# Mutations in a minibinder against cyclic pyranopterin monophosphate synthase

The target is bacterial cyclic pyranopterin monophosphate synthase.

Target sequence: MGQREPSDPARRPGRRAGRGAVRLTHLDERGRARMVDVGGKPETERTATAEGAVKMSREAFDLVAAQAVAKGDVLAVAEVAGIMGAKRTGDLIPLCHPLGLDLVEVEAQLAPELPGVRITAVAKVLGRTGVEMEALTAVAVACLTVYDMVKAVDREMAIEEVRLVQKTGGTRGDWRRPEA

Starting binder sequence: MRKIVLEIAKKIGAEYINLRKLENSVLVTFLVSNLSEEQKKELEEKYDADIEYFPKLDVYAVFIEFEKQ

Computed backbone of the complex, before any changes:
Amino acid sequence: MGQREPSDPARRPGRRAGRGAVRLTHLDERGRARMVDVGGKPETERTATAEGAVKMSREAFDLVAAQAVAKGDVLAVAEVAGIMGAKRTGDLIPLCHPLGLDLVEVEAQLAPELPGVRITAVAKVLGRTGVEMEALTAVAVACLTVYDMVKAVDREMAIEEVRLVQKTGGTRGDWRRPEA
Amino acid sequence: MRKIVLEIAKKIGAEYINLRKLENSVLVTFLVSNLSEEQKKELEEKYDADIEYFPKLDVYAVFIEFEKQ
Repeated sequence: MGQREPSDPARRPGRRAGRGAVRLTHLDERGRARMVDVGGKPETERTATAEGAVKMSREAFDLVAAQAVAKGDVLAVAEVAGIMGAKRTGDLIPLCHPLGLDLVEVEAQLAPELPGVRITAVAKVLGRTGVEMEALTAVAVACLTVYDMVKAVDREMAIEEVRLVQKTGGTRGDWRRPEA
Repeated sequence: MRKIVLEIAKKIGAEYINLRKLENSVLVTFLVSNLSEEQKKELEEKYDADIEYFPKLDVYAVFIEFEKQ
């Protein structure tokens, strides 16, 4: 951490030793939202993988599955939407730096056990900040697209567990979600 | 990635390529900002492509299924 520590007006007397204060990174010393300054960070190859799912009724799942081998099916349209969502993340997440992504892959797969659709997204950049928000946005937008295309059949679908699975190339090293 | 997929991507100027494995084939999706009517016709005739324009995204999706050999 090369950043100067500002005065912390929220510091409380008597905090336990060894735990230290945890600070939100997107707030200035007045508590106002701001973009994180990344100008001092090196450009590195950075990746992120995210996942999520759309849980649906058996009836809705059967309809999606019946069309899953067709060109331009629900899964393919969701994959397109996810890729474009990742590309537009800087437009949608107010404090996220705009990025030129080197790679975005979005895979939508049938998940009969849910039942529903599982979405996985991988994003990669050569840059000064990670791409976890791009991967997460890709998954979220793909899930919303599945929802939108299937909602006439099932209004009770749930988008579930949109979450980061893995990241690499950051200054704090690689991370992988612990297995449950 | 197969050589033919990369050749198509280069010819049409695809910005993104997505792959999904199917039971006996691979579905390839090319995302590209512009396609001429001549390019659309060639893709449809030569590769049996389905082509969809998404106006809100301002992108063409070119879907081509390649059989596993």

All structures and binding outcomes here are computed predictions, and none comes from an experiment.

## Y16G/N18V

After Y16G/N18V, the binder is predicted to show a large loss in affinity relative to the starting design. On the binder's first strand, Y16 lies against target I83, K87 and V104, while N18 touches target I83 and hydrogen bonds to the backbone of target V106. Glycine has no side chain to pack, valine's cannot hydrogen bond, and the variant has no reliable bound model. Either mutation could be responsible.

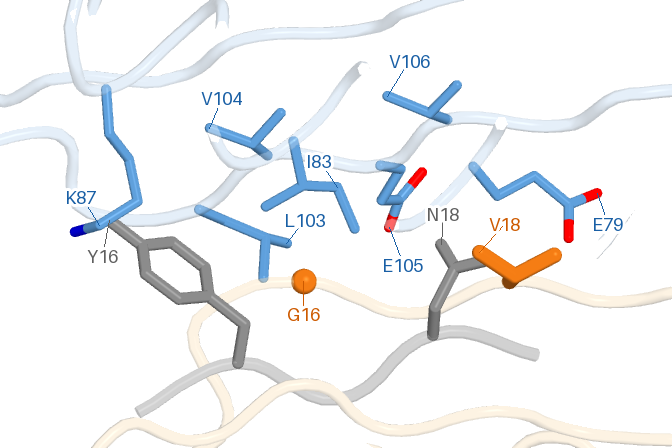
Y16G and N18V near target I83, K87, V104 and V106, with old side chains in gray, new ones in orange and target residues in blue. Dashes in these pictures mark polar contacts in a single prediction; the discussion ignores those that don't recur across predictions.

## N18F

The N18F variant, set against the starting design, is a much weaker predicted binder. Phenylalanine could in principle cover target I83, but its ring cannot replace the hydrogen bond to target V106, and the binder finds no convincing placement. The lost bond, the added bulk or both may be the cause.

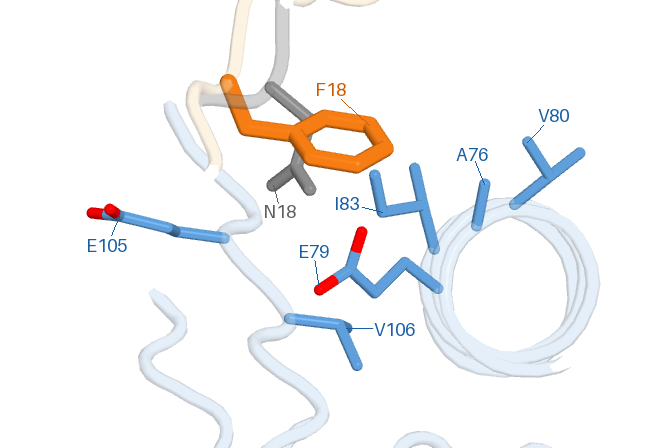
N18F with target E79, V80, I83 and V106.

## E15L/A49Y

E15L/A49Y is strongly unfavorable for predicted binding. Binder E15 forms a salt bridge with target K87, and binder A49, in a loop, only grazes target K71. Leucine removes the charge and tyrosine asks for much more room. With the resulting complex uncertain, their effects cannot be separated.

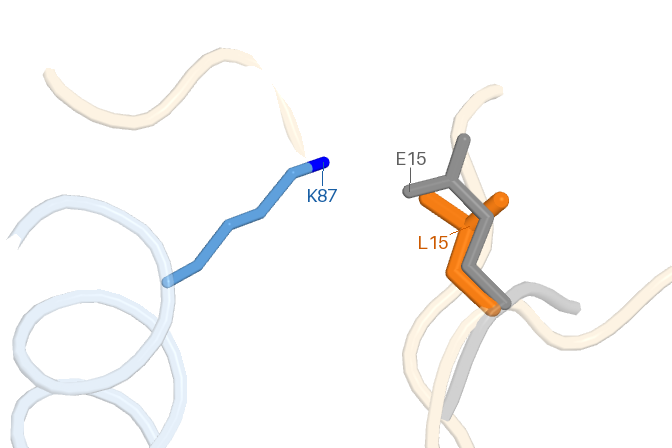
E15L beside target K87.

## N18S/F63L

The N18S/F63L substitutions sharply reduce computed affinity for the target. Serine is polar but may be too short to reach the backbone of target V106. Binder F63, on the fourth strand, covers target K71, G72, A76 and V80, a patch that leucine would probably fill less fully. No dependable binding mode emerges to support either explanation.

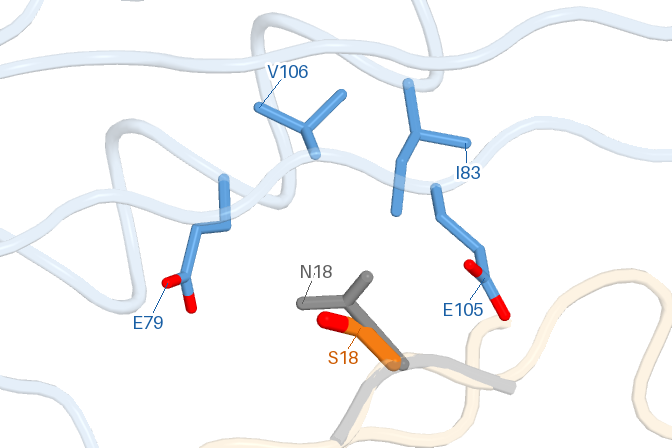
N18S, overlaid on the earlier design's pose, with target E79, I83, E105 and V106.

## E15G

The E15G change seems to hurt predicted binding badly, and it leaves the binder's placement unresolved. Glycine gives up the salt bridge to target K87 and is also a poor strand former. The loss could therefore reflect a looser first strand as well as the missing charge.

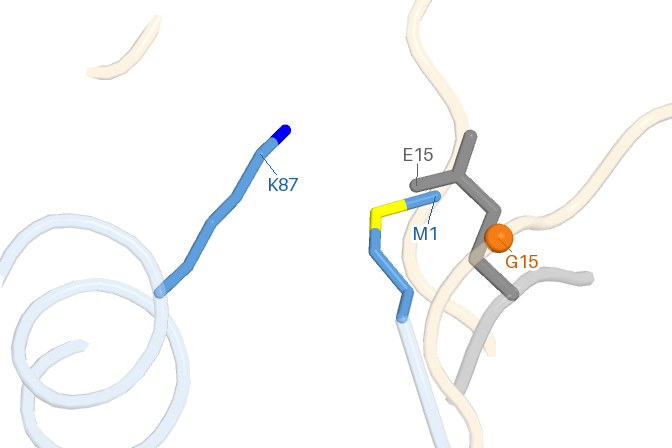
E15G with target M1 and K87.

## Y16K

After Y16K, the binder is expected to lose affinity relative to the running best, still the starting design. The ring that rests on target I83, K87 and V104 gives way to a flexible, positive side chain. Repulsion from target K87 is plausible, although the modelled complex is too uncertain to show it.

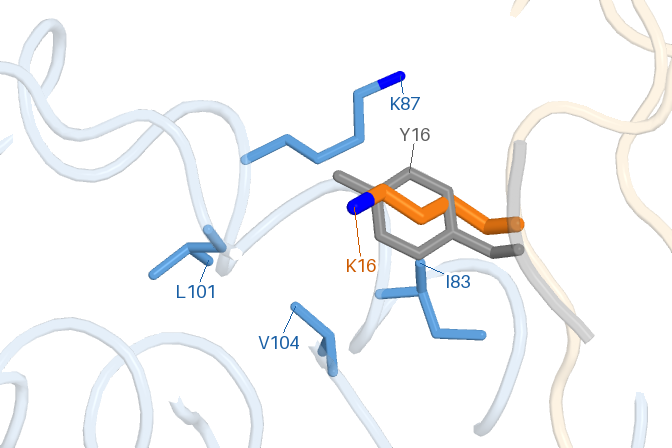
Y16K with target I83, K87, L101 and V104.

## N18Y/D50Q

Set against the running best, N18Y/D50Q is modelled as a far weaker binder, with no settled position on the target. Binder position 18 again trades its hydrogen-bonding amide for a ring, while D50, which meets target K71 from the third strand, becomes longer and neutral. The N18F result suggests that N18Y could suffice for the loss, so little can be concluded about D50Q.

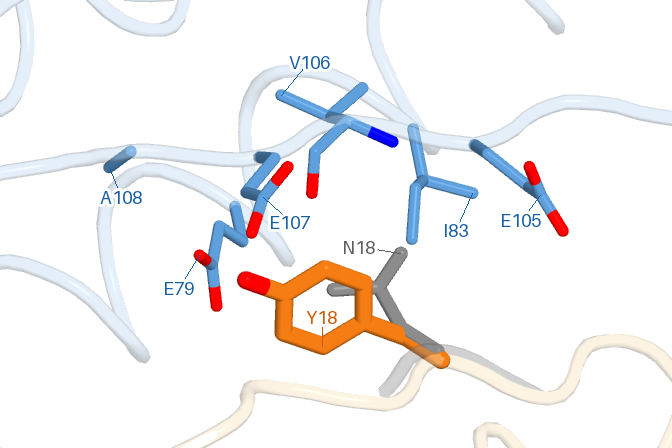
N18Y, placed on the earlier design's pose, with target E79, I83, V106 and E107.

## N18P

N18P is computed to be highly unfavorable for binding. Proline lacks the side-chain amide that bonds to target V106, and it tends to distort strands. No credible complex results. Every variant that replaces binder N18 fares far worse, which suggests a need for a small amide that can both touch target I83 and reach the target backbone.

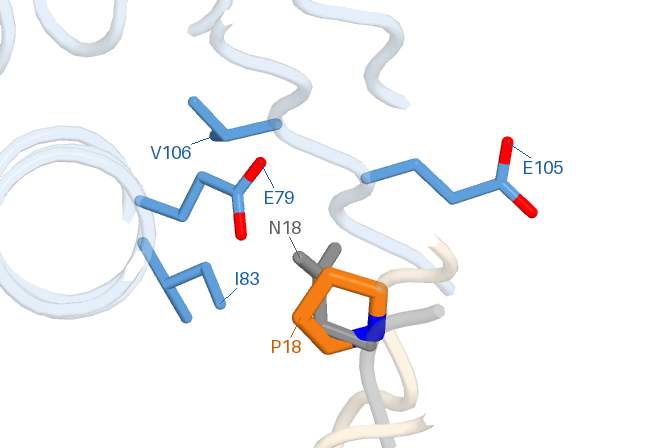
N18P with target E79, I83, E105 and V106.

## Y16N

The Y16N substitution greatly enhances predicted affinity for the target. Binder N16 keeps the contact with target I83 and exchanges tyrosine's packing against target K87 and V104 for a hydrogen bond to the V104 backbone. Farther along the strand, binder R20 now reaches target Q109, and the backbone of binder K21 hydrogen bonds to target E107 and Q109.

A likely reading is that the compact amide lets the binder's first strand pair more closely with the target's strand, through a bond that glycine cannot supply and lysine is poorly shaped for. Y16N is carried forward as the running best.

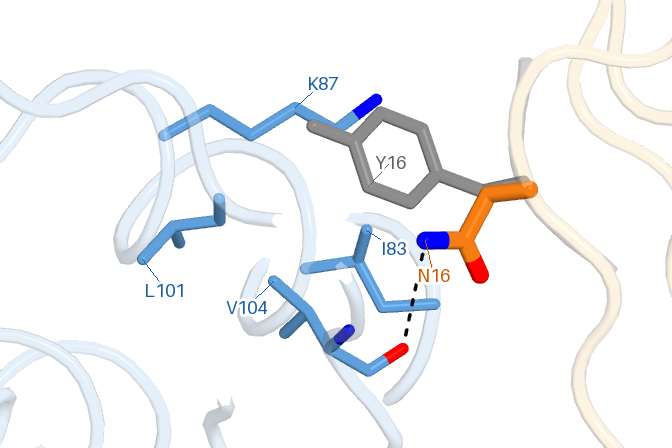
Y16N with target I83, K87, L101 and V104.

## L31R

The L31R change appears to do severe harm to modelled binding. From the second strand, binder L31 sits against V80 and I83 on a target helix. Arginine brings a long, charged side chain to this nonpolar patch, where it would probably shed water without finding a partner. The variant cannot be placed reliably.

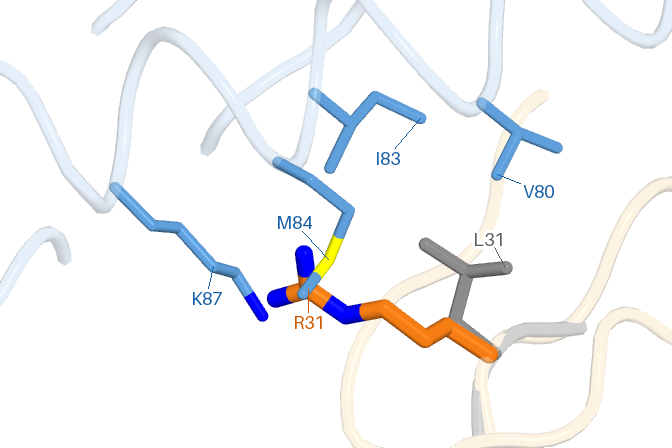
L31R, superimposed on the earlier design's pose, with target V80, I83, M84 and K87.

## R20F

After R20F, the binder is predicted to lose much of its affinity relative to the running best. Binder R20, on the first strand, forms salt bridges with target D73 and E79 and lies along target L75, E79, E107 and Q109. Phenylalanine offers this acidic site no countercharge, which probably explains why no clear binding mode remains.

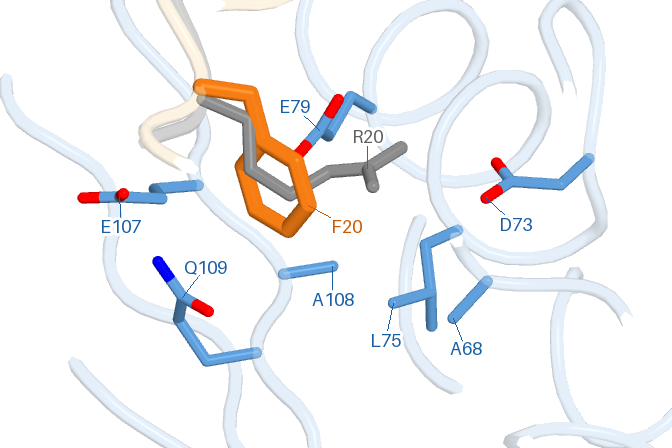
R20F, overlaid on the earlier design's pose, with target D73, L75, E79, E107 and Q109.

## L27F/F63M

The L27F/F63M variant is a far weaker computed binder than the running best. Binder L27, on the second strand, now only brushes target K71 and A76, while binder F63 packs against both, along with target G72 and V80. A ring at 27 may crowd the site, and methionine at 63 may be a poor substitute for a flat aromatic face. The complex is poorly defined, and neither mutation is tested alone.

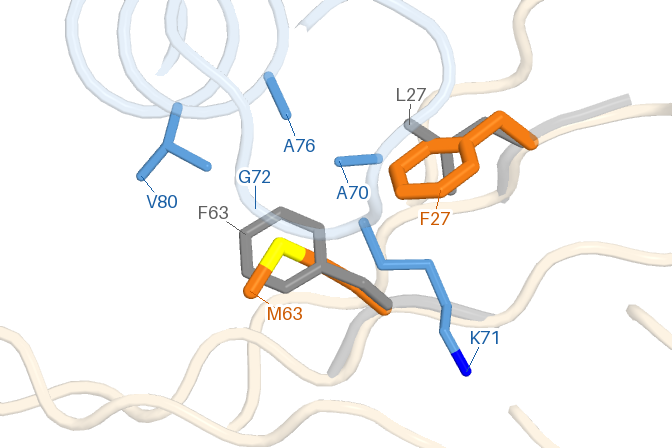
L27F and F63M, placed on the earlier design's pose, with target K71, G72, A76 and V80.

## L22K/D50N

L22K/D50N is favorable for predicted binding. On the binder's first strand, L22 has no consistent target contact, and K22 only skims target A68 and V69. Binder D50 rests against target K71, whereas N50 hydrogen bonds to its backbone. Binder F63 loses its own contact with that lysine.

Asparagine can donate a hydrogen bond where charged aspartate cannot, making it a plausible source of the gain, but the pair does not isolate it. Both mutations are kept, and the running best becomes Y16N/L22K/D50N.

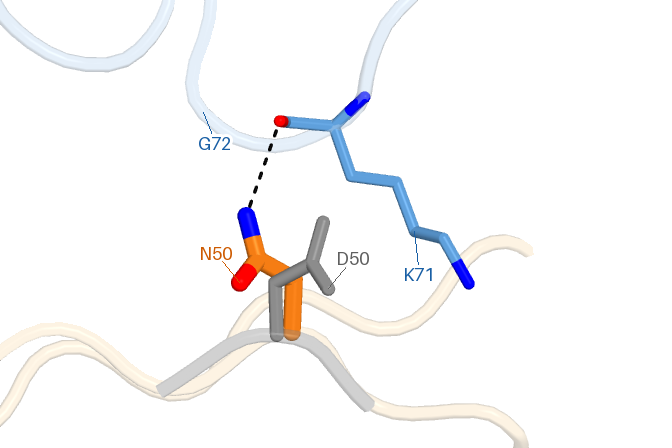
D50N beside target K71 and G72.

## E65D

The E65D substitution is about neutral with respect to computed affinity. On the binder's fourth strand, either acid lies against target K71, and binder N50 picks up packing with the same lysine. The position apparently tolerates a shorter side chain of the same charge. The running best keeps E65.

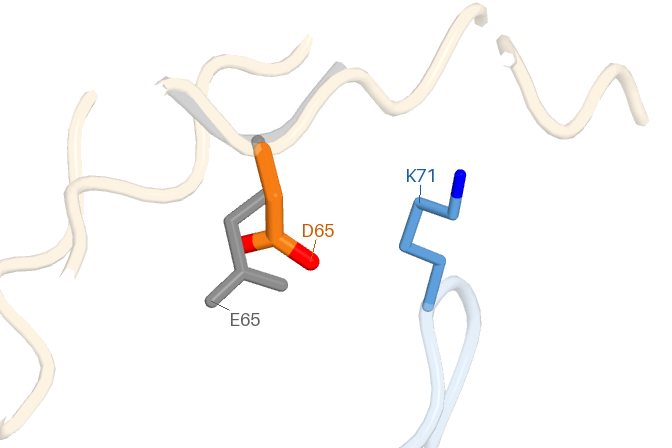
E65D beside target K71.

## K22L/N50Y

The K22L/N50Y change seems to do next to nothing to predicted binding. Binder position 22 returns to leucine and loses its faint contacts. Binder Y50 packs against target K71 and G72 in place of the backbone hydrogen bond. Binder E15 also regains its salt bridge to target K87, and binder F63 its contact with target K71.

These gains may offset the lost bond, so K22 and N50 are evidently not the only workable pair. The variant is not carried forward.

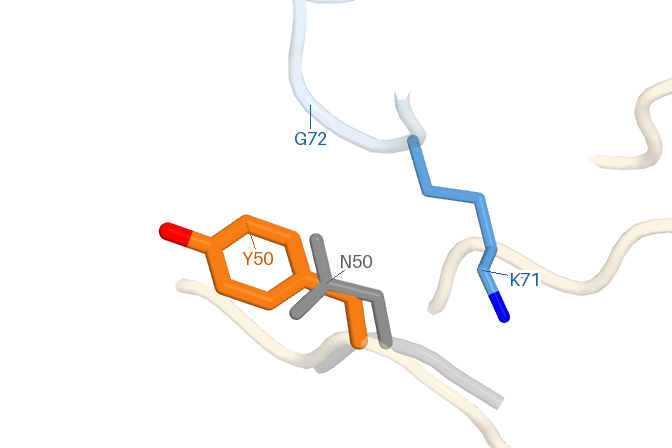
N50Y beside target K71 and G72.

## L31Y

After L31Y, the binder is expected to show a steep drop in affinity from the running best, and its position on the target becomes uncertain. Tyrosine is bulkier than leucine and brings a hydroxyl toward target V80 and I83. Together with L31R, this suggests a site with little tolerance for extra size or polarity.

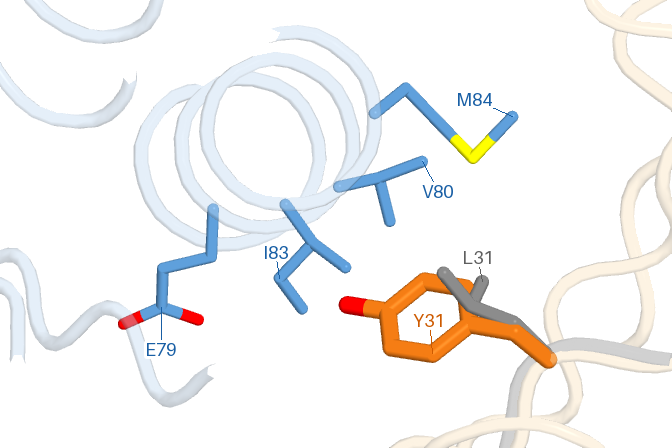
L31Y, superimposed on the earlier design's pose, with target E79, V80, I83 and M84.

## R20K

The R20K variant, set against the running best, is a much weaker predicted binder. Binder K20 keeps the salt bridge and packing with target E79 and adds a hydrogen bond to the backbone of target A108. It loses the bridge to target D73 and the contacts with target L75, E107 and Q109. Positive charge alone thus seems insufficient, probably because arginine's broad guanidinium group can span both acids.

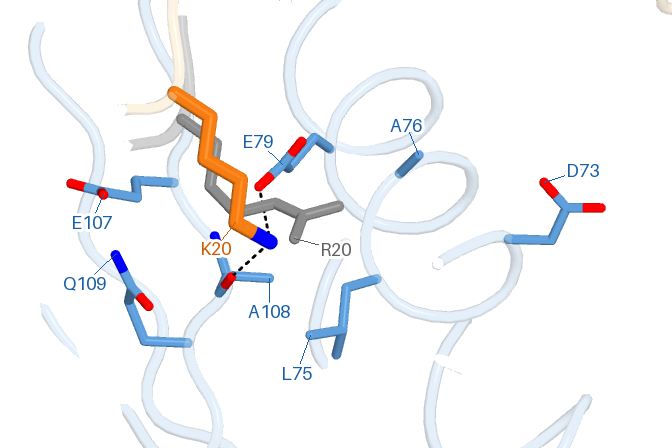
R20K with target D73, L75, E79, A108 and Q109.

## R20F on a different background

R20F is again strongly unfavorable for computed binding, this time with K22 and N50 in the binder. The ring cannot form the salt bridges to target D73 and E79, and no trustworthy complex emerges. The gain from L22K/D50N does not appear to make the arginine dispensable.

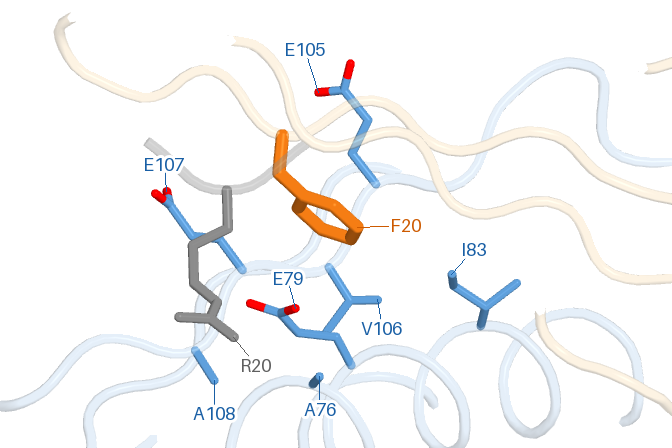
R20F with target A76, E79, I83, E107 and A108.

## The resulting design and what the target favors

The best design overall is Y16N/L22K/D50N. It is predicted to bind far more strongly than the starting design, and its interface is modelled with confidence.

Final binder sequence: MRKIVLEIAKKIGAENINLRKKENSVLVTFLVSNLSEEQKKELEEKYDANIEYFPKLDVYAVFIEFEKQ

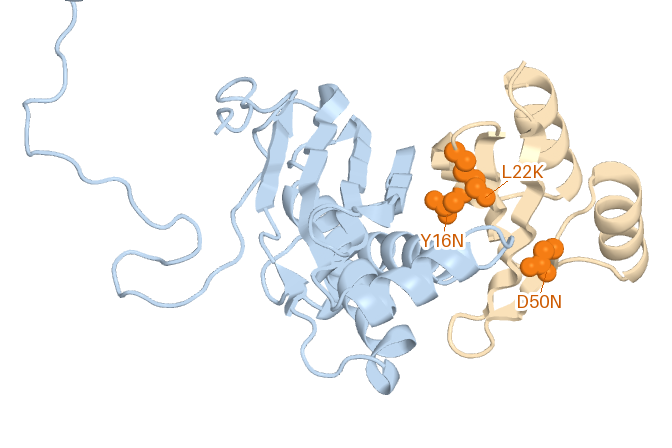
The whole final complex, with the target in pale blue, the binder in pale orange and the side chains changed by Y16N/L22K/D50N as orange spheres.

The predictions favor a first binder strand that hydrogen bonds along the target strand from V104 to Q109, with asparagine at binder positions 16 and 18. Binder N18 bonds to target V106, and the backbone of binder K21 to target E107 and Q109. Binder N16 packs against target I83, but its bond to target V104 is not seen in the final model, so that bond may not be the whole reason for its benefit. Binder position 20 calls for arginine to engage both D73 and E79 of the target.

Against the target's helical face, the favored side chains are nonpolar. Binder L31 covers target V80 and I83, and binder F63 covers target A76 and V80 along with the nearby G72, although F63 is only ever changed alongside another residue. Binder F54 on target V77 and V80, and binder L57 on target M84, complete this surface and remain untested.

Around target K71, binder D48 supplies a salt bridge and a backbone hydrogen bond, and other positions allow more freedom. Binder position 65 takes either acid, and position 50 does comparably well as asparagine with K22 or tyrosine with L22.

The predictions argue against replacing binder N18 or R20, even with lysine at 20, and against large polar or charged residues at 31, lysine at 16, and glycine or proline in the contacting part of the first strand. Binder E15 is also best retained, even though its salt bridge is absent from the final model.